# Shaping a minibinder's interface with a DUF4332 protein

The target is a DUF4332 domain-containing protein from Cyanobacteriota.

Target sequence: MTDDRPMTVEFLQPEEAAQVNAALLSSQEKFLVRVTIYGLRSLRQISEETGLKIEAITPDLVASWIQRDPSIHQQVEVDANFATFFSNLVVSSIQPLRQISEENNTAISELTVEQVIAWYERQAKRRVEQK

Starting binder: SLKKRKKKLRKEIKKLAKEAEEKAKKKKFNKEFILSLVKYVRTAINSGADFSERFLKFMLAVAEIKAEDN

Modelled complex:
């Protein structure tokens, strides 16, 4: 059966989603980018609220933030199970965010959506070239 | 029916997430991020909890992340 759904749940803001959709990436790569961009926005806001460095933010803090995020509630039923599950995905995005930060000489909190997308596009090109 | 659709989704998620984890261990790029995502799917689906159909479809999307490196 051909999978013809482009995206089951959209959890990005419309401008963010438009930028991801335009990127030169596969559908699966675009999903990684979506998690990373949501992580950038959510972790930045949590850092501002708590004073914690992004790398110190726990899944529990993210889960609380997700439950308060109106953008995701319209797309999926956000119960405790989903919040716990998705918070772990968000915290995992710190790994690529750290790499993007290093390559751009830019603190994670100051990265842009454009820098995230460009990094993933460069990674995709490297994979093709390095077989 | 809803119960049948969920059962089919759970079975597919388990299969794809196991395959995705095995493939992700061999990746050069994004290895740890992809492994984390897939491992969280496996933890959730193996718990046996009764997830909504929308949540199951979200997990399926994560499980379909394919390894593109050798």
């Amino acid at each position: 059966m051909t999978d013809d759904r482009p995206m089951t749940v959209e959890f990005l803001q419309p401008e963010e989603a438009a930028q991801v959709n335009a990127a030169l990436l596969s559908s699966q790569e675009k999903f990684l980018v979506r998690v990373t961009i949501y992580g950038l926005r959510s972790l930045r806001q949590i850092s501002e609220e708590t004073g914690l460095k992004i790398e110190a933010i726990t899944p529990d803090l993210v889960a609380s933030w997700i439950q308060r995020d109106p953008s995701i509630h319209q797309q999926v039923e956000v119960d405790a199970n989903f919040a716990t599950f998705f918070s772990n995905l968000v915290v995992s995005s710190i790994q690529p965010l750290r790499q993007i930060s290093e390559e751009n000489n830019t603190a994670i909190s100051e990265l842009t959506v454009e820098q995230v997308i460009a990094w993933y596009e460069r990674q995709a090109k490297r994979r093709v070239e390095q077989k | 029916s809803l119960k049948k659709r969920k059962k089919k989704l759970r079975k597919e998620i388990k299969k794809l997430a196991k395959e995705a984890e095995e493939k992700a261990k061999k990746k050069k790029f994004n290895k740890e991020f992809i492994l984390s995502l897939v491992k969280y799917v496996r933890t959730a689906i193996n718990s046996g909890a009764d997830f909504s159909e929308r949540f199951l479809k979200f997990m399926l999307a994560v499980a379909e992340i394919k390894a593109e490196d050798n």

None of these binders has been made or tested, and all structures and effects on binding are computed predictions.

## Helix 2 and the loop before it

The first mutant carries E32K, reversing the charge of a glutamate in binder helix 2 that rests against target Q95. The modelled interface is essentially unchanged. The lysine only grazes Q95, which suggests that this contact contributes little. The starting binder remains the working design, the best so far and the one on which each new mutant is built.

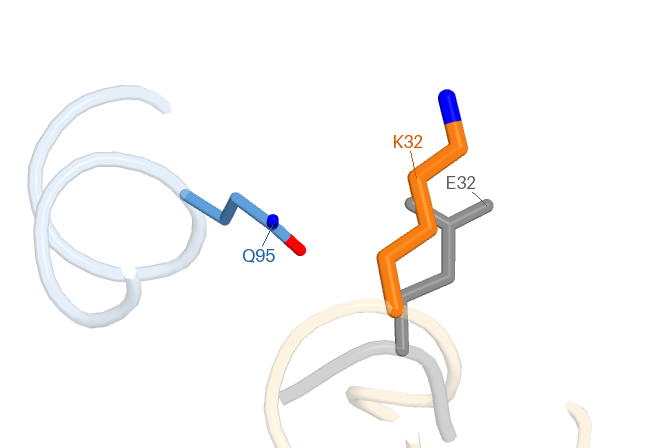
E32K beside target Q95, with the old side chain in gray, the new one in orange and the target in blue. The close-ups each come from a single predicted structure, whose polar contacts are dashed; only those that persist from model to model count as bonds in the text.

N30M replaces a binder loop asparagine that lightly brushes target L32, W119 and Y120. The substitution is predicted to destabilize the complex severely, and N30 stays. The mutant cannot be placed reliably on the target, so its contacts are unknown. Perhaps the longer methionine does not fit, or the loop needs asparagine to hold its shape.

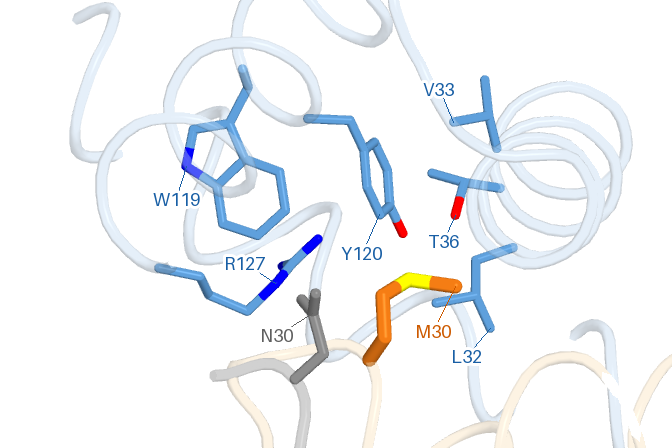
N30M overlaid on the earlier design's pose, near target L32, W119 and Y120.

## The central faces of helices 2 and 3

In binder helix 3, F55 lies against target N81, F82 and F85, and F55N trades its ring for a small amide. The modelled interface improves greatly, and this mutant becomes the working design. N55 touches target E77 and F82 and forms a hydrogen bond to the E77 backbone. Binder N30, A44 and A49 gain contacts with target L32, F85 and N81, respectively, while binder Y40 loses target F85 and L89, and binder K57 loses target T8. A less bulky, polar residue probably suits the edge of this target loop and lets the neighboring surfaces settle together.

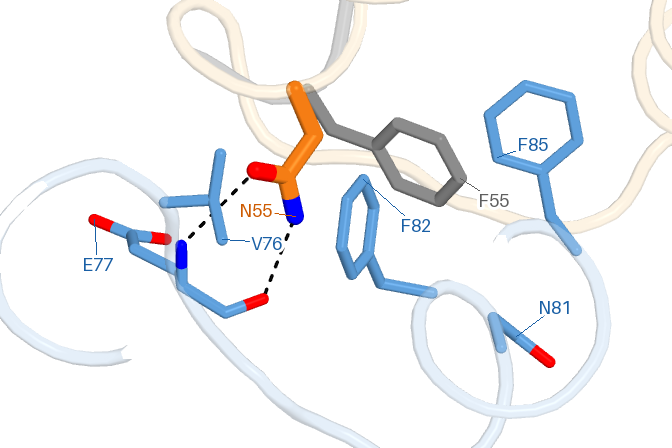
F55N with target E77, N81, F82 and F85.

F33Y adds a hydroxyl to a ring in binder helix 2 that nestles among target L32, V35, S92, S93 and P96. The modelled interface deteriorates sharply, so F33 is retained. Tyrosine makes a hydrogen bond to target T36 but loses V35. The contact between binder N30 and target L32 also disappears, as does a salt bridge from binder E68 to target R127. The pocket seems to fit phenylalanine closely, and a new hydrogen bond need not repay disturbed packing.

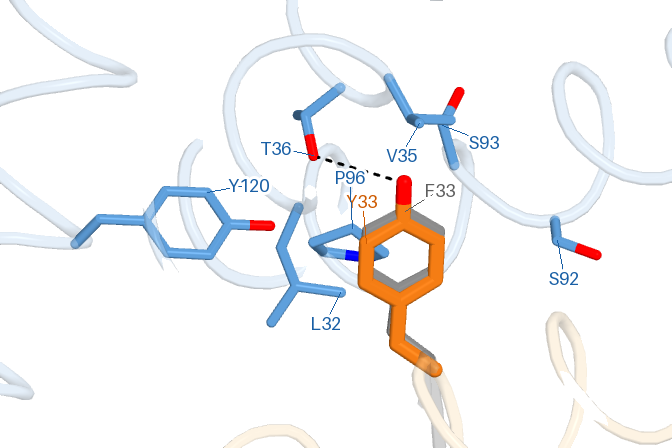
F33Y among target L32, V35, T36, S92, S93 and P96.

N55D turns the binder amide that touches target F82 and bonds to the E77 backbone into a carboxylate. This is predicted to destabilize the complex greatly, and the working design keeps N55. No dependable binding arrangement emerges. A charged aspartate side chain cannot donate a hydrogen bond, and being short, it may hold its charge uncomfortably near target E77 and D79.

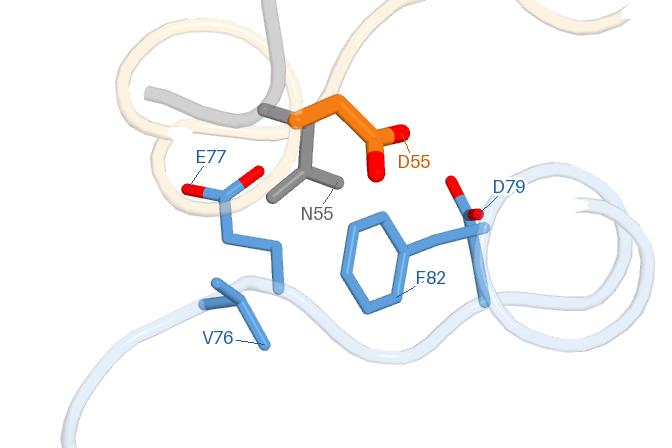
N55D overlaid on the earlier design's pose, with target V76, E77, D79 and F82.

Binder F58 sits in a broad hydrophobic patch formed by target V9, F11, F31, V76, F82, F85 and F86. Enlarging it with F58W leaves the modelled interface about as good as before. Tryptophan keeps those partners and reaches target M7, while contacts elsewhere are both gained and lost. The patch apparently has room for a larger ring without rewarding it, and F58 stays.

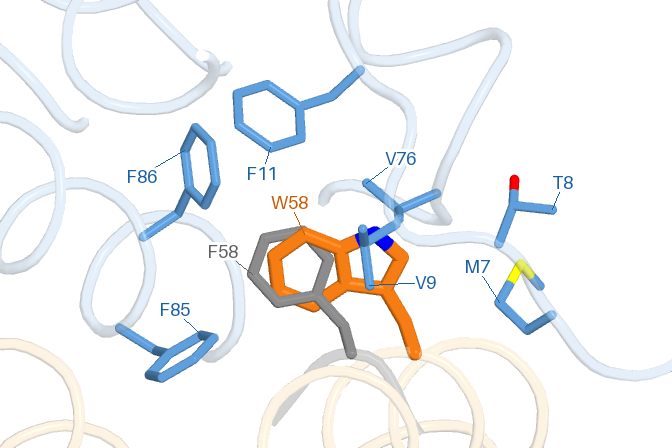
F58W against target M7, V9, F11, V76, F85 and F86.

A61K puts a long, charged side chain in binder helix 3, where alanine has no consistent target partner. Predicted stability hardly moves, and the substitution is set aside. Lysine finds no lasting partner either, so the position probably lies outside the binding surface, although the backbone hydrogen bond from binder K66 to target Q28 is lost.

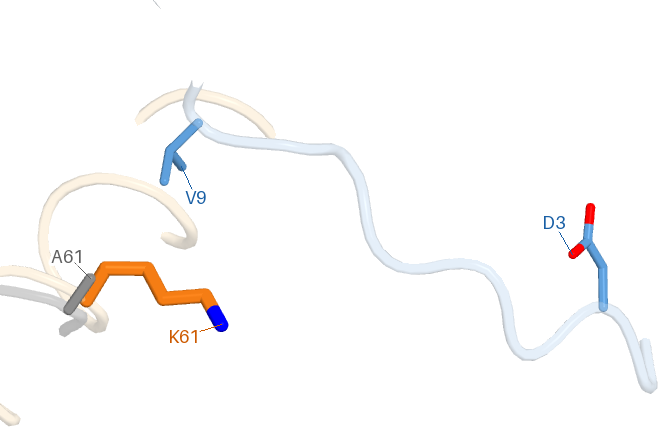
A61K with target D3 and V9.

## The flanking loops and the edge of helix 3

F29E places an acid in the binder loop where phenylalanine lies along target Q123, R126, R127 and Q130. The modelled interface deteriorates, and F29 is kept. Glutamate forms a hydrogen bond to Q123 and still touches R127, but it loses R126 and Q130 and makes no salt bridge. Arginine and glutamine offer flat groups and carbon-rich stems, which here seem better matched by a ring than by a negative charge.

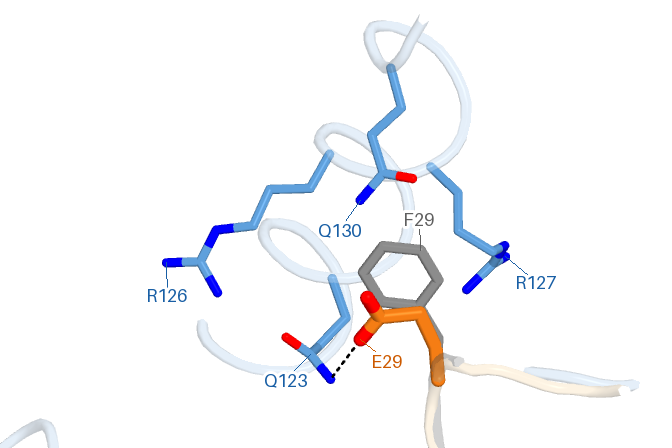
F29E beside target Q123, R126, R127 and Q130.

Near the end of binder helix 3, K66 engages target Q28 through a backbone hydrogen bond. K66L is predicted to stabilize the complex, and it joins F55N in the working design. Leucine preserves that bond and adds side-chain contact with target F31. Binder K27 and I65 also gain hydrogen bonds to target Q28, and I65 reaches target V9, though binder E68 loses its salt bridge to target R127. The likely benefit is that leucine extends the hydrophobic face of the helix over F31.

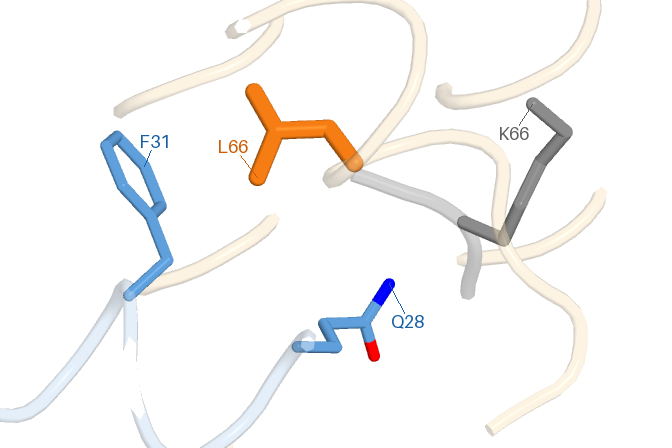
K66L with target Q28 and F31, the old binder superimposed on the new pose.

E68L removes a charge from the binder's tail, where glutamate forms hydrogen bonds with target Q28 through both backbone and side chain. The modelled interface holds level, and E68 stays. Leucine retains the backbone bond, suggesting that the side-chain bond is dispensable.

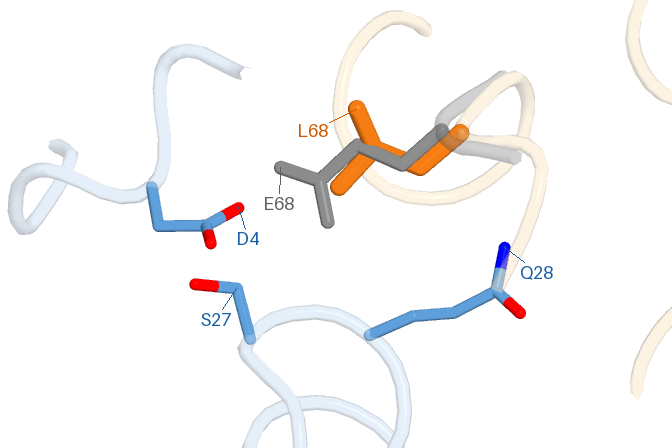
E68L near target D4, S27 and Q28.

K57L changes a lysine in binder helix 3 that only skims target M7. A large destabilization of the complex is predicted, and the substitution is dropped. The mutant has no trustworthy placement on the target, and the slight original contact does not explain so strong an effect.

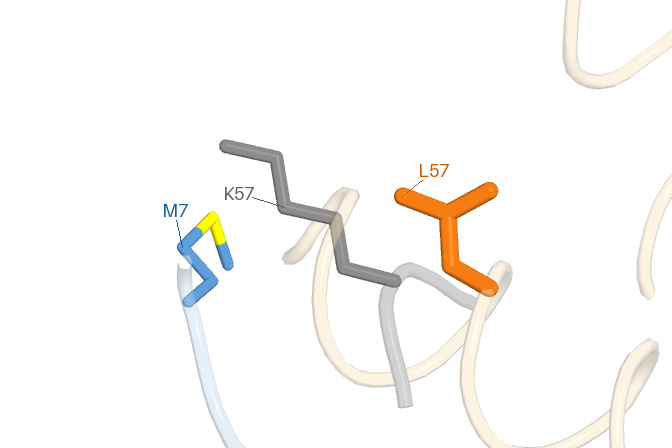
K57L beside target M7.

The binder's terminal N70 forms a hydrogen bond to target S26, and N70Q lengthens its side chain by a carbon. The modelled interface neither improves nor deteriorates appreciably, so N70 remains. Glutamine keeps the bond and also touches target Q28, but extra contact at a potentially mobile chain end may be worth little.

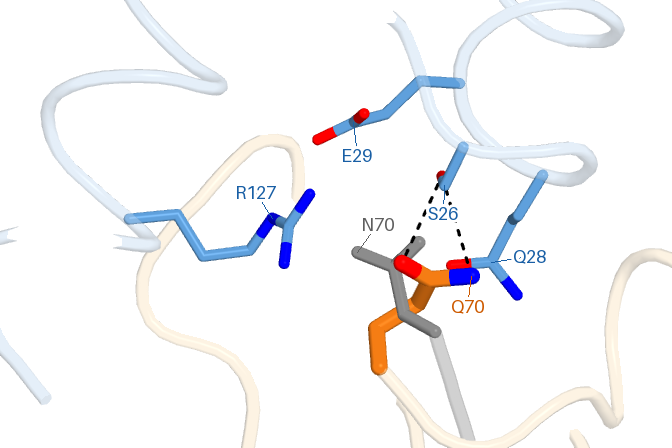
N70Q with target S26, Q28, E29 and R127.

K57W puts a large aromatic group in place of the binder lysine at the fringe of target M7. Predicted stability is about the same, and K57 is retained. Tryptophan leans against target R5, while binder R54 gains a hydrogen bond to the backbone of target Q74. The position evidently does not require a positive charge, so charge loss alone cannot account for the leucine result.

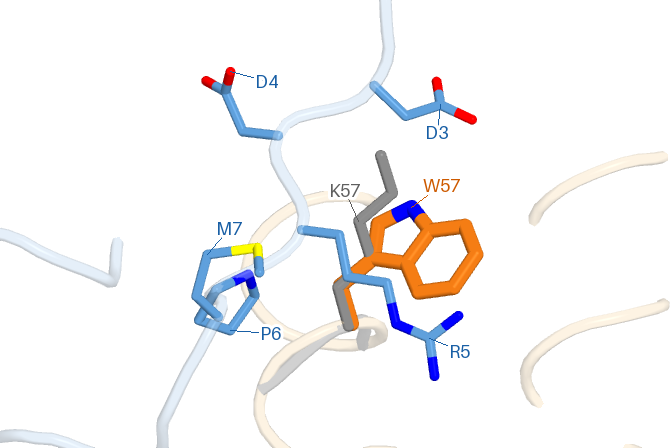
K57W alongside target D3, D4, R5, P6 and M7.

E64I replaces a glutamate in binder helix 3 that has no persistent target contact in the working design. The modelled interface deteriorates badly, and E64 stays. Isoleucine also lacks a partner, but the binder shifts position and its N70 loses the hydrogen bond to target S26. The cause may be indirect, since a beta-branched, hydrophobic residue can be a poor fit on an exposed helix surface.

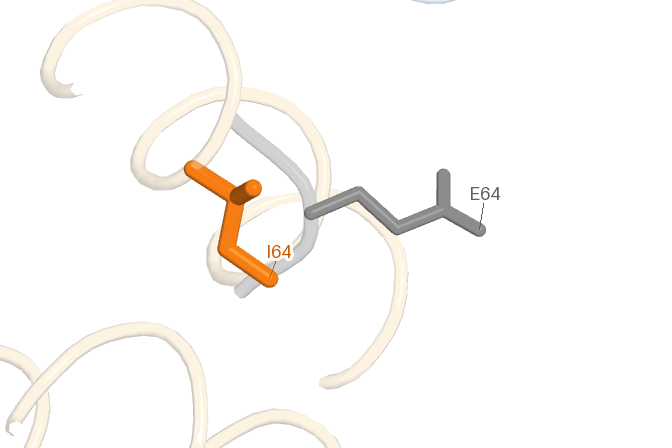
E64I with the old binder superimposed on the new pose and no target residue near enough to draw.

## Around target residues 74 to 85

N55E introduces a longer, acidic side chain where the binder's asparagine contacts target F82 and the E77 backbone. The modelled interface comes out about even, and N55 remains. Glutamate still touches F82, but it loses the backbone bond and approaches the like charge of target D79. That bond is therefore unlikely to be the whole reason asparagine outperforms phenylalanine. Removing the ring may matter more, and glutamate's extra reach may let it position its charge in a way aspartate cannot.

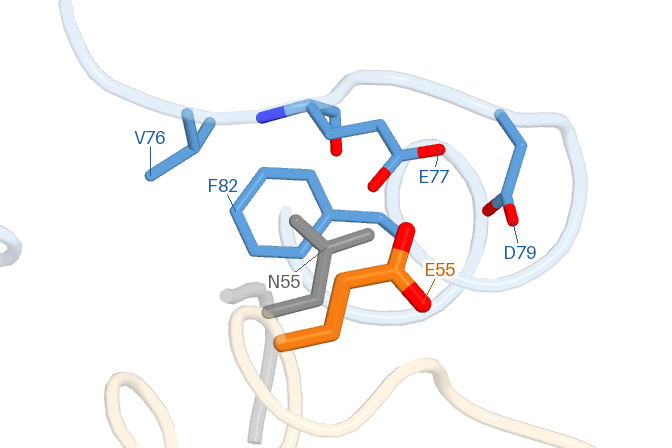
N55E among target V76, E77, D79 and F82.

In the binder loop before helix 3, F51 rests on target N81 and F85. F51P has little predicted effect on the complex and is not carried forward. Proline makes no lasting target contact, and binder D50 and S52 lose their hydrogen bonds to target N81 and E77. A stiffer loop or new bonds elsewhere, such as binder R54 to the target Q74 backbone, may compensate.

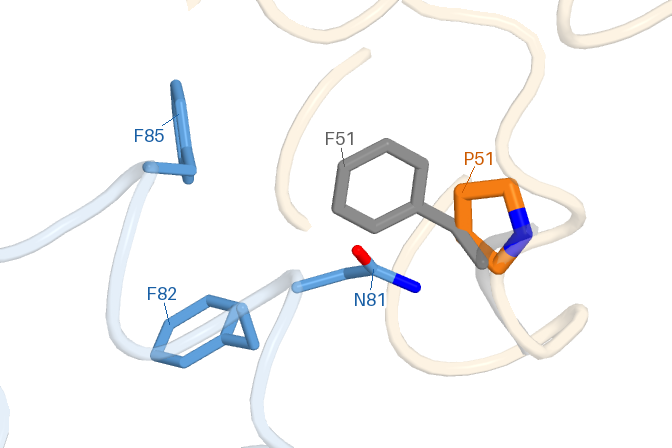
F51P with target N81, F82 and F85.

R54K keeps the positive charge of a binder helix 3 residue that lies against target Q75 and V76. No meaningful change in stability is predicted, and R54 stays. Lysine holds on to V76 alone, which suggests that the Q75 contact adds little.

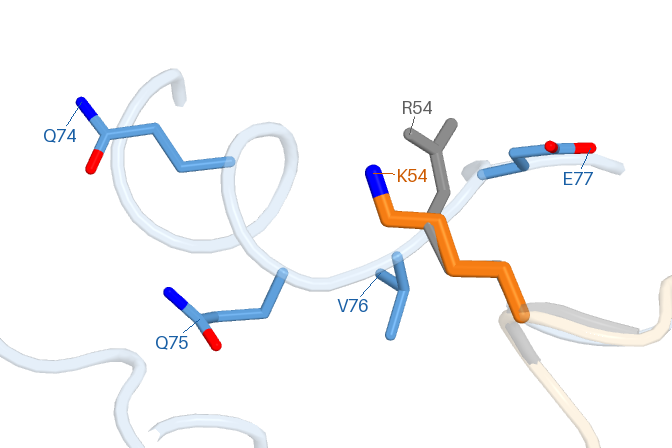
R54K beside target Q74, Q75, V76 and E77.

V41F enlarges a residue in binder helix 2 that touches target F85. The modelled interface is comparable, so V41 is kept. The new ring also meets F85, while binder F58 loses that contact and binder F51 gains target F82. The added bulk seems to redistribute packing without improving it.

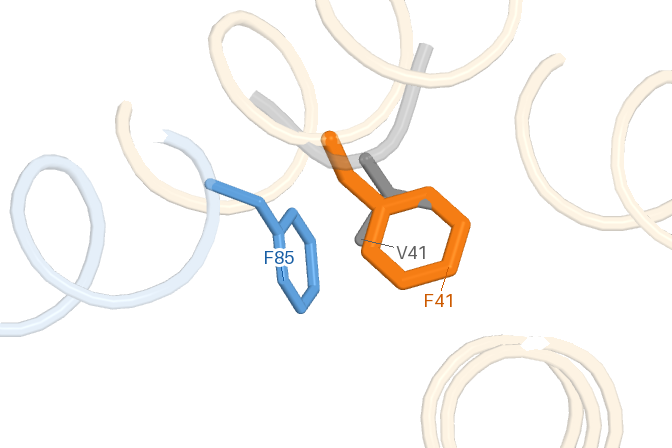
V41F against target F85.

## The interface as a whole

The best design overall carries F55N+K66L, and its confidently modelled interface is greatly improved over that of the starting binder.

Final binder: SLKKRKKKLRKEIKKLAKEAEEKAKKKKFNKEFILSLVKYVRTAINSGADFSERNLKFMLAVAEILAEDN

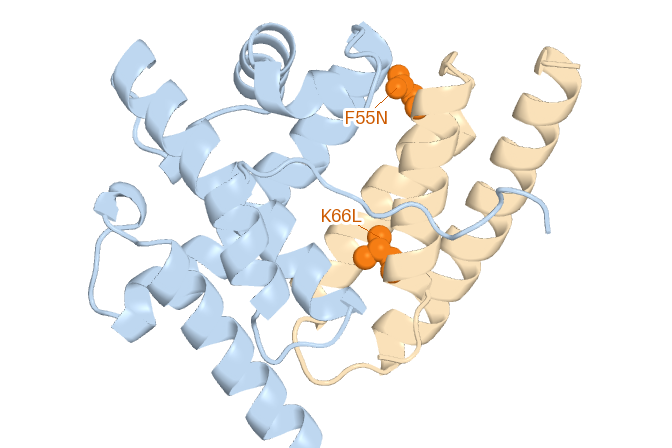
The final complex, with the target in pale blue, the binder in pale orange and the side chains changed by F55N+K66L as orange spheres.

The predictions favor a binder that covers the target's hydrophobic patches with well-fitted nonpolar side chains. Binder position 33 prefers phenylalanine to tyrosine in the pocket around target L32, V35 and P96. Binder position 58 accepts phenylalanine or tryptophan against target F11, F82, F85 and F86. Leucine at binder position 66 extends the packing to target F31, and phenylalanine at 29 suits target R126 and R127 better than glutamate does.

Beside the target's E77 loop, the models favor asparagine at binder position 55, with glutamate about as good and both phenylalanine and aspartate far behind. They also argue against methionine at binder position 30, leucine at 57 and isoleucine at 64, even though the original residues there have little contact with the target. Binder positions 32, 41, 51, 54, 61, 68 and 70 tolerate the substitutions tried, with no predicted gain.